# Shaping a minibinder against an alpha/beta hydrolase-like domain

## The starting design and how it sits

The starting design is a helical minibinder of 93 residues that lays its first two helices against a KANL3/Tex30 alpha/beta hydrolase-like domain-containing protein from Gemmatimonadota. All structures and binding effects described here are computed, and none is measured.

Target sequence: MYVRIPVSHGHLEALLKEPAGSPRGVAVVCHPHPLHGGTMHTKAVYRSAQGLVEAGLITVRFNFRGVGTSTGSHDEGVGEREDVRAVIDWLEARHPHLPLVVGGFSFGSMVGLGVGAEDSRVDALLGLGLPVELDDRYDYGYLAEAGKPILVVQGEMDEFGSGESVARVLGALGDHITVVRVPDTDHYFEGGLDALRDAVRGYYESGPGSRVLLSV

Starting design: KNPLKIDSDDKDYYLDLLEYLKEAVKEGGVTVKIKNDNLIVEKNKNFKGRKENIEELIEQVKKEDGNSKKGKDFIKLLEQVLKVVEKLEKEEQ

Backbone model:
């Protein structure tokens, strides 16, 4: 379902997908950097959203400010935090009793996890392709104190942070963080998109993430 | 509906893109249908000429899958839709 989500600068264009049965929760997945061609149609964003829908979550993908027909202009991750909060506000108004998952891919993980870790309305987190070796903006140390279950899915050959490196760095932050390493794939999950979807679905359907969702 | 012929691992992605296309252009007063493998593009009475959505989707598919047969076939479909919308925009001026 194509929707427009109100935000201070105008609107965000978004796609809402509903699960086949009674929803167990709601989710939002943030896309990567627009300068790298990131949109809500980025395959890793689409496939992770597919996994969430298959796990029983109403799932939103949206375009950040200045992307597609969303209003505003790219703001280096600062204004994009407002965009995530507007989507959270919109989801909470429609589904005030459903648990909420916030996630993102690459740049979208920086923005989405940053907002989601601080927001008490958010019950679980999803990180995809965390570029921990790219530059200083991608420090995930704050996740140690998030107090909510976190799934990280990382390509083993990810040039911006190998699966091994991310498993070591994020694993040291606490037992609430689960790192799934996808073999023989890169930052874009080429050849690994099915494994990404399956990891997301499994974590929230029956894994640690299931504990914060409604039972069906 | 019969979308583009696609491998099973890409099938749902292109169905999702087609659903997006139909919904996004509908806000600009355009209806897109595929009937018996024929592309049908019609303007509604509320036509506003929103070709930018189509252009942006072409660039997205080029980035994600532009070298595959499925990606090229979907870009060709988008270019056909774009041509009709551009013609309709000129007629409204």
């Amino acid at each position: 379902m194509y929707v427009r989500i109100p935000v201070s600068h105008g609107h965000l264009e978004a796609l809402l997908k509903e699960p086949a049965g009674s929803p167990r929760g709601v989710a939002v997945v943030c896309h990567p950097h627009p300068l790298h061609g990131g949109t809500m149609h980025t395959k890793a964003v689409y496939r992770s959203a597919q996994g969430l829908v298959e796990a029983g979550l109403i799932t939103v993908r949206f375009n950040f400010r200045g992307v597609g027909t969303s209003t505003g202009s790219h703001d280096e991750g600062v204004g994009e935090r407002e965009d995530v909060r507007a989507v959270i506000d919109w989801l909470e108004a429609r589904h005030p009793h459903l648990p909420l998952v916030v996630g993102g891919f690459s740049f979208g993980s920086m923005v989405g996890l940053g907002v989601g870790a601080e927001d008490s309305r958010v019950d679980a987190l999803l990180g995809l392709g965390l570029p921990v070796e790219l530059d200083d903006r991608y420090d995930y140390g704050y996740l140690a104190e998030a107090g909510k279950p976190i799934l990280v899915v990382q390509g083993e050959m990810d040039e911006f942070g190998s699966g091994e490196s991310v498993a070591r760095v994020l694993g040291a932050l606490g037992d609430h963080i689960t790192v799934v390493r996808v073999p023989d794939t890169d930052h874009y999950f080429e050849g690994g998109l099915d494994a990404l979807r399956d990891a997301v679905r499994g974590y929230y359907e029956s894994g640690p993430g299931s504990r914060v969702l409604l039972s069906v | 509906k019969n979308p583009l012929k696609i491998d099973s691992d890409d099938k749902d992605y292109y169905l999702d893109l087609l659903e997006y296309l139909k919904e996004a252009v509908k806000e600009g007063g355009v209806t897109v249908k595929i009937k018996n493998d024929n592309l049908i593009v019609e303007k509604n009475k509320n036509f506003k000429g929103r070709k930018e959505n189509i252009e942006e989707l072409i660039e997205q598919v080029k980035k994600e899958d532009g070298n595959s047969k499925k990606g090229k076939d979907f870009i060709k479909l988008l270019e056909q839709v774009l041509k009709v919308v551009e013609k309709l925009e000129k007629e409204e001026q």

On binder helix 1, Tyr13, Leu17 and Tyr20 gather around the target's His41. The binder's Asp16 forms salt bridges with target Lys17 and Arg61, while its Glu23 and Glu27 rest on target Tyr2. Helix 2 follows the target loop that runs from His36 to Thr42.

Each step mutates the working design, meaning the best design so far, and is compared with it.

## Charged positions on the helices

Step 1. Is the E79K variant expected to hold onto the target as well as before?

Prediction: Yes, about as well. Position 79 lies on binder helix 3, where neither glutamate nor lysine keeps in touch with the target, which probably explains why the charge reversal is tolerated. The mutation is not kept.

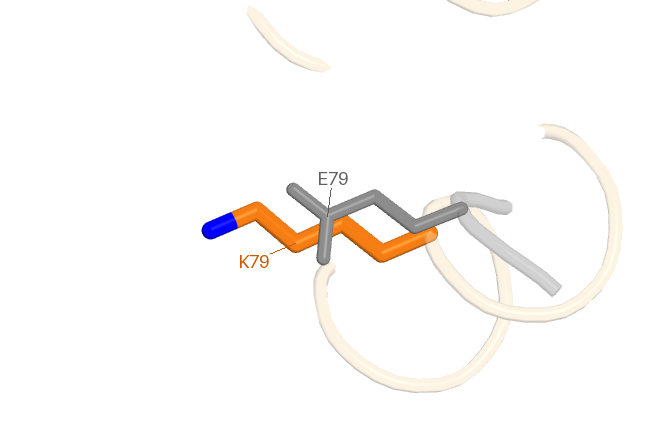
E79K, with the old side chain gray and the new one orange; target residues, blue in close-ups, are too distant to appear here. Here and below, any dashes link polar atoms that lie close in one sampled model; the text follows the consensus of the predictions, so the two can differ.

Step 2. How does D16L affect modelled binding?

Prediction: Very unfavourably; binding suffers greatly. On binder helix 1, Asp16 pairs with the target's Lys17 and Arg61 and leans on its Tyr46. The leucine variant cannot be placed reliably on the target, so its contacts are unknown. A likely cause is that a hydrophobic side chain leaves two positive charges without their partner. Asp16 stays.

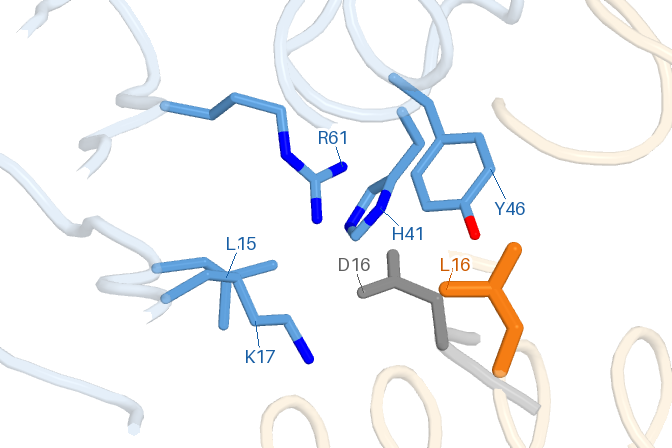
D16L, with the variant laid onto the earlier design's pose, near target Lys17, Tyr46 and Arg61.

Step 3. Is K63F enhancing, neutral or detrimental for computed affinity?

Prediction: Enhancing. On binder helix 2, Lys63 hydrogen-bonds to the backbone of target His36 and touches Gly37. Phenylalanine gives up that bond and lies against both residues, while binder Glu23 gains a contact with target Met1. Glycine leaves the loop's backbone accessible, and a flat ring may cover it better than a flexible, charged chain does. K63F enters the working design.

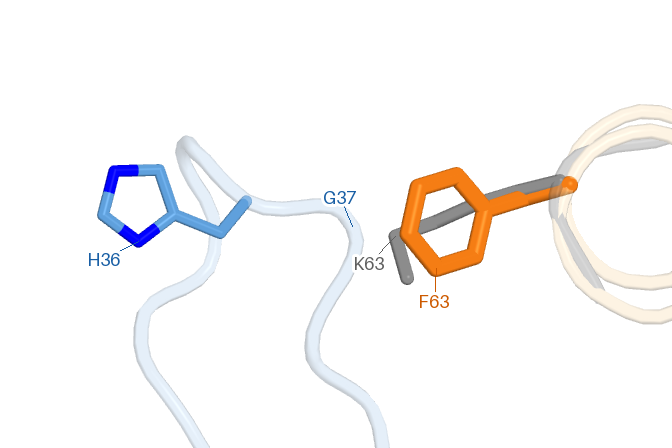
K63F beside target His36 and Gly37.

Step 4. Relative to the working design, is the D9E variant predicted to bind more tightly or more loosely?

Prediction: Neither; affinity is about the same. Asp9 on binder helix 1 sits near another negative charge, target Asp194. Glutamate has no lasting contact with the target, and the lack of a gain suggests that the repulsion is minor. Asp9 stays.

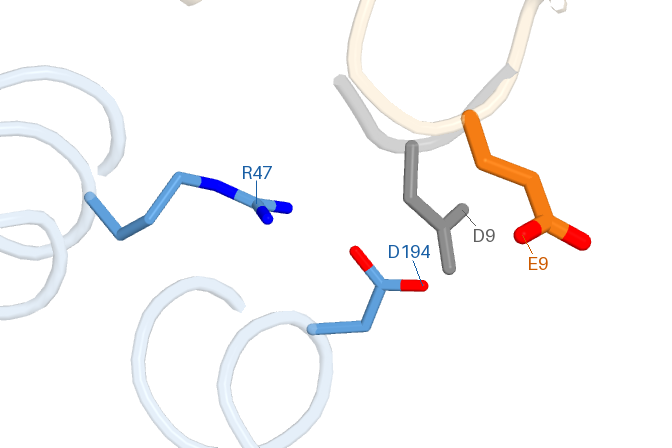
D9E near target Arg47 and Asp194.

Step 5. With V25I and F63E together, is the binder expected to hold on as well as before?

Prediction: No, it holds on less well. Binder position 25 on helix 1 makes no lasting target contact as either valine or isoleucine. Glu63 only grazes target His36 and Gly37, which the ring covers, and binder Glu23 loses target Met1. Lost packing at 63 is the likelier cause, though an effect of V25I cannot be excluded. Both mutations are dropped.

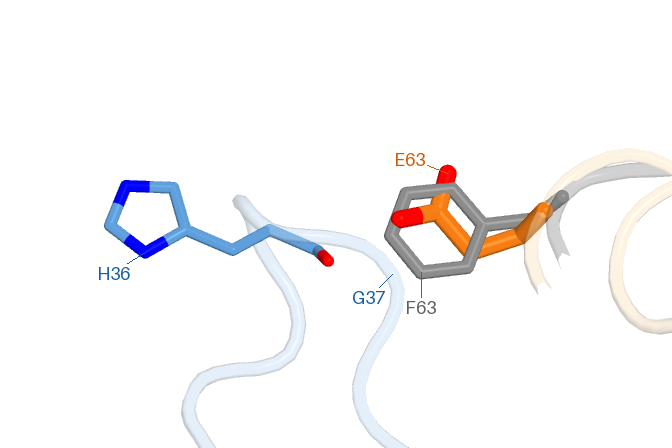
F63E beside target His36 and Gly37.

## Along the target's strands

Step 6. What is the modelled effect of Y20F with E27V?

Prediction: Unfavourable; binding suffers. Both positions are on binder helix 1. Phe20 still nestles against target Tyr2, Leu15, Met40 and His41, but lacks the hydroxyl that bonds to Glu13. Val27 keeps the contact with target Tyr2 but loses the salt bridge to Arg4. Either loss could matter, and a new hydrogen bond from binder Glu56 to target Asn63 apparently does not compensate. Neither mutation is kept.

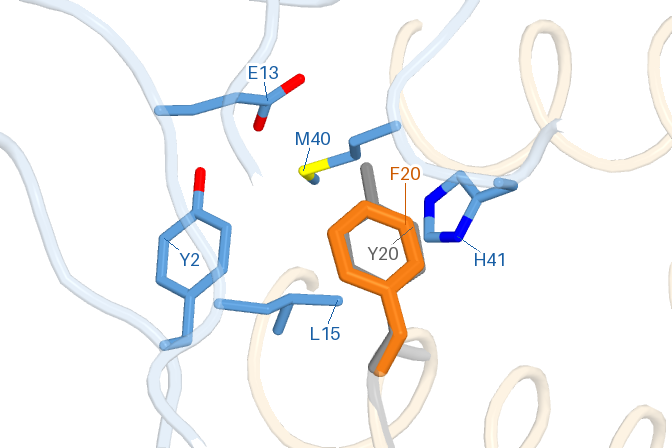
Y20F among target Tyr2, Glu13, Leu15, Met40 and His41.

Step 7. Is Y20F with E27R enhancing, neutral or detrimental for computed affinity?

Prediction: Detrimental. The binder's Phe20 touches target Glu13 but again cannot hydrogen-bond to it. Arg27 rests on target Tyr2 and bonds to its backbone, yet puts a positive charge beside Arg4 in place of a salt bridge. This pair and the previous one remove the same polar interactions, so the share of each position is unresolved. Tyr20 and Glu27 stay.

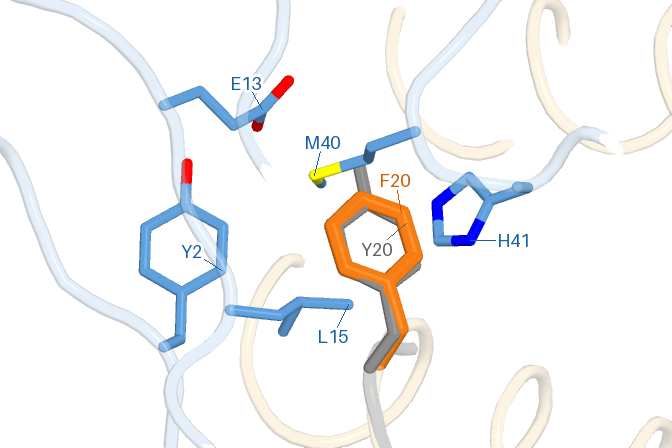
Y20F with target Tyr2, Glu13, Leu15, Met40 and His41 around it.

Step 8. Do E23M and Q60G together give a tighter or a looser predicted binder?

Prediction: Looser. On binder helix 1, Met23 preserves the packing against target Met1 and Tyr2 but loses glutamate's hydrogen bond to the Tyr2 backbone. On helix 2, Gln60 bonds to target Thr39 and lies against Thr39 and His41, all of which glycine gives up. Glycine also tends to destabilise helices, so it is a plausible cause, although the two mutations are not separated. Both are dropped.

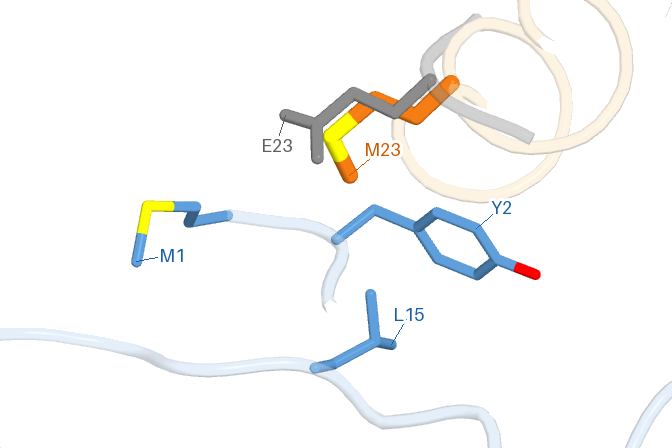
E23M near target Met1, Tyr2 and Leu15.

Step 9. Is the E19G variant expected to keep its hold on the target?

Prediction: Yes, about as well as before. Glycine removes the salt bridge between Glu19 on binder helix 1 and target Lys17. That bridge may be dispensable because the same lysine has another partner in binder Asp16. With no gain, Glu19 stays.

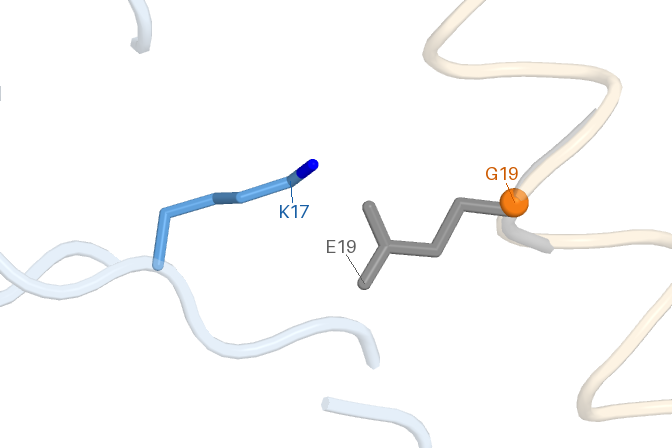
E19G beside target Lys17.

Step 10. How does N53K affect modelled binding?

Prediction: Neutrally; binding is essentially unaltered. Asn53 on binder helix 2 only brushes target Tyr2, Glu13 and Thr69, whereas lysine forms a salt bridge with Glu13 and settles against Thr69. However, binder Glu23 loses its contact with target Met1 and its bond to the Tyr2 backbone, and binder Glu56 leaves target Gly68. The gains and losses may cancel. Asn53 stays.

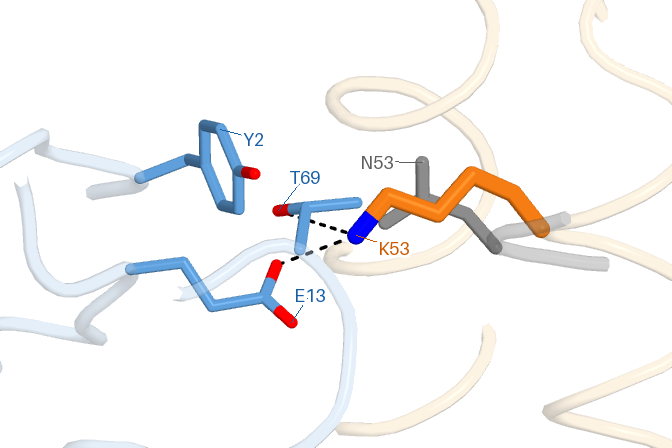
N53K near target Tyr2, Glu13 and Thr69.

## The target's loops and the binder's N-terminus

Step 11. Is Q60H enhancing, neutral or detrimental for computed affinity?

Prediction: Enhancing. Like glutamine at this site on binder helix 2, histidine hydrogen-bonds to target Thr39 and packs against Thr39 and His41. It also adds a hydrogen bond to the His41 backbone. The rigid ring, with two nitrogens, seems well shaped to engage both points on the loop. Q60H joins K63F in the working design.

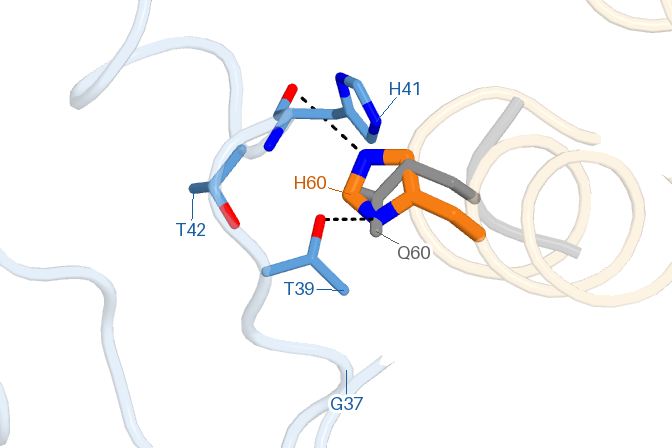
Q60H beside target Gly37, Thr39, His41 and Thr42.

Step 12. Is the K1R variant predicted to be tighter or looser than the working design?

Prediction: Neither; affinity roughly matches. At the binder's N-terminus, neither side chain engages the target. The salt bridge from binder Glu19 to target Lys17 disappears, which again suggests that it contributes little. Lys1 stays.

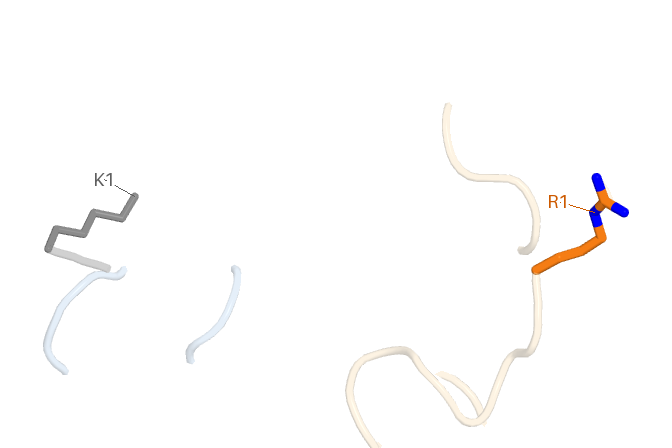
K1R, with the old binder laid onto the new pose and no target residue near enough to draw.

Step 13. With H60Q and V84L, is the binder expected to hold on as well as before?

Prediction: No, its hold weakens. Glutamine at binder position 60 keeps the bond to target Thr39 but loses the one to the His41 backbone, and binder Glu56 now sits near the like charge of target Glu13. Position 84 on helix 3 has no lasting target contact either way. Since step 11 tests the opposite exchange at 60 alone, H60Q is the probable cause. Neither mutation is kept.

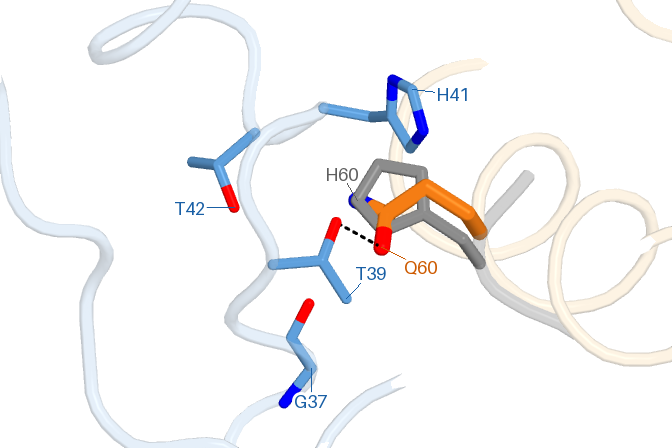
H60Q beside target Gly37, Thr39, His41 and Thr42.

Step 14. What is the modelled effect of E56R?

Prediction: Neutral; binding hardly changes. Glutamate and arginine on binder helix 2 both rest against target Gly68, so the sign of the charge appears unimportant here. Elsewhere, binder Tyr20 gains packing against target Glu13, binder Glu19 loses its salt bridge, and binder Glu23 loses target Met1 and its bond to the Tyr2 backbone. E56R is not carried forward.

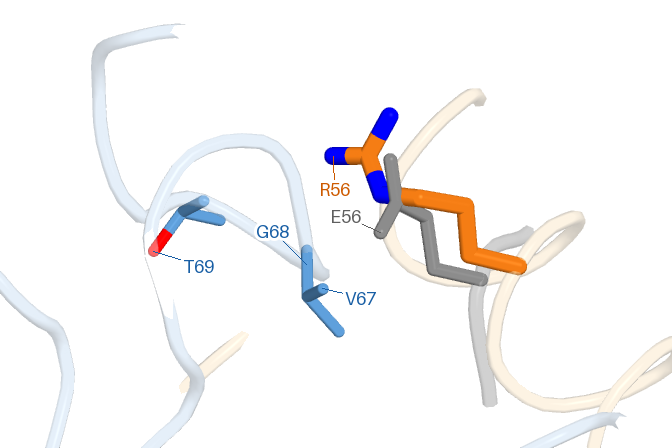
E56R near target Val67, Gly68 and Thr69.

Step 15. Is H60Q with F63E enhancing, neutral or detrimental for computed affinity?

Prediction: Strongly detrimental. The binder's Gln60 lacks the bond to the backbone of target His41, and its Glu63 scarcely reaches target His36 and Gly37. On helix 1, Glu19 and Glu23 lose contacts while Tyr13 and Tyr20 gain some. Each mutation also appears in an earlier pair with a smaller predicted loss, which suggests that loosening two holds on the same loop compounds the cost. His60 and Phe63 stay.

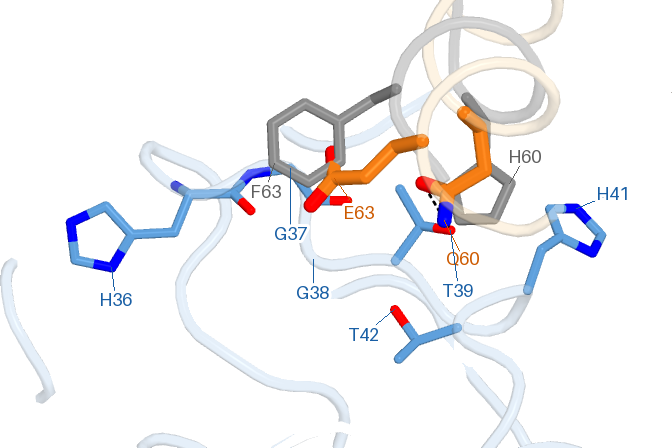
H60Q and F63E along target His36, Gly37, Thr39 and His41.

Step 16. Does I6L give a tighter or a looser predicted binder?

Prediction: Neither; affinity is much the same. Ile6, in the binder's opening loop, only skims target Gly191, and leucine makes no lasting contact. There seems to be little here for a change of shape to affect. Ile6 stays.

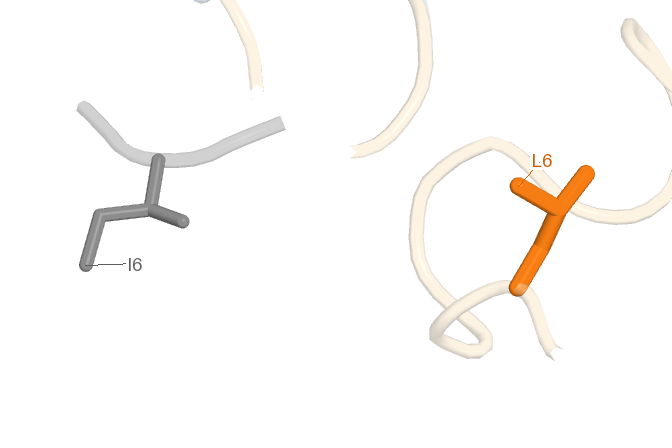
I6L, with the old binder laid onto the new pose and no target residue within drawing distance.

Step 17. Is the K1M variant expected to hold onto the target as well as before?

Prediction: Yes, about as well. Methionine removes the side-chain charge at the binder's first position and, like lysine and arginine, finds no steady partner on the target. The working design is unchanged.

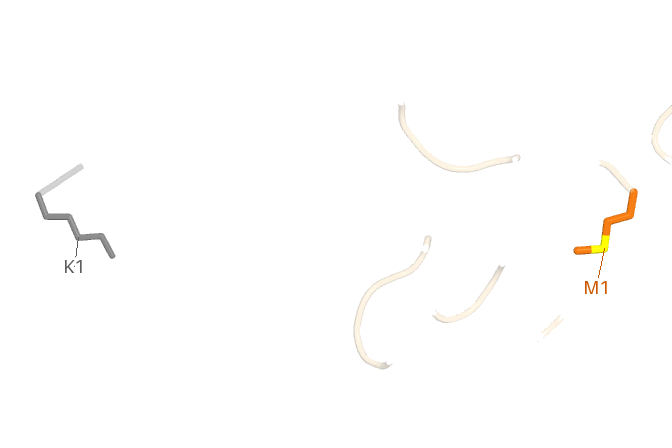
K1M, with the old binder laid onto the new pose and no target residue close enough to show.

Step 18. How do E56F and L88F together affect modelled binding?

Prediction: Favourably; binding improves. On binder helix 2, Glu56 touches only target Gly68, whereas Phe56 also reaches Thr39 and His41, spanning two target loops. Meanwhile, binder Leu57 loses contact with target His41, and binder Glu64 with target Thr42. Position 88 on helix 3 has no lasting target contact before or after. The broader packing of Phe56 is the likelier explanation, but Phe88 could act through the binder's fold, and neither is tested alone. Both enter the working design.

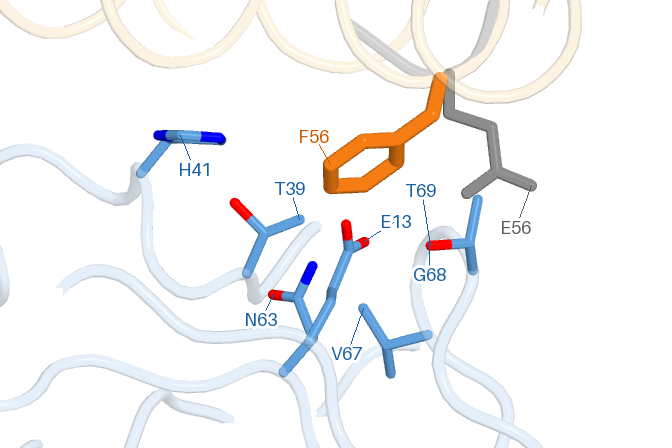
E56F among target residues including Thr39, His41 and Gly68.

## The resulting complex

The best design overall carries E56F, Q60H, K63F and L88F. It is predicted to bind far better than the starting design, and its interface is modelled with confidence.

Final design: KNPLKIDSDDKDYYLDLLEYLKEAVKEGGVTVKIKNDNLIVEKNKNFKGRKENIEFLIEHVKFEDGNSKKGKDFIKLLEQVLKVVEKFEKEEQ

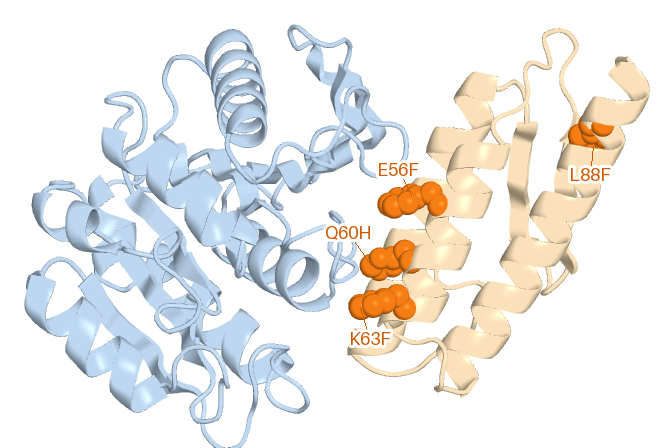
The whole final complex, with the target pale blue, the binder pale orange and the side chains that differ from the start as orange spheres.

## What this target wants from a binder

On helix 2, the predictions favour rings laid against the target's loops. Phe63 covers target His36 and Gly37, and His60 hydrogen-bonds to target Thr39 and the His41 backbone. Phe56 reaches from that loop to target Gly68, though its support comes only from a pair with L88F. Variants with glutamate at 63 or glycine at 60 fare worse, and glutamine at 60 falls short of histidine.

On helix 1, the predictions favour keeping the polar partners. Position 16 calls for an acidic side chain facing target Lys17 and Arg61, and leucine there brings a large predicted loss. Tyr20, bonded to target Glu13, and Glu27, paired with target Arg4, are best kept together. The binder's Tyr13 and Leu17 also contact target His41, and its Glu64 and Asp65 engage target Lys43, but no step tests them.

Mutations tried alone at binder positions 1, 6, 9, 19, 53 and 79 leave predicted binding about the same, even where a salt bridge is made or broken. The predictions favour preserving Asp16 and fitting helix 2 closely to the target loop from His36 to His41.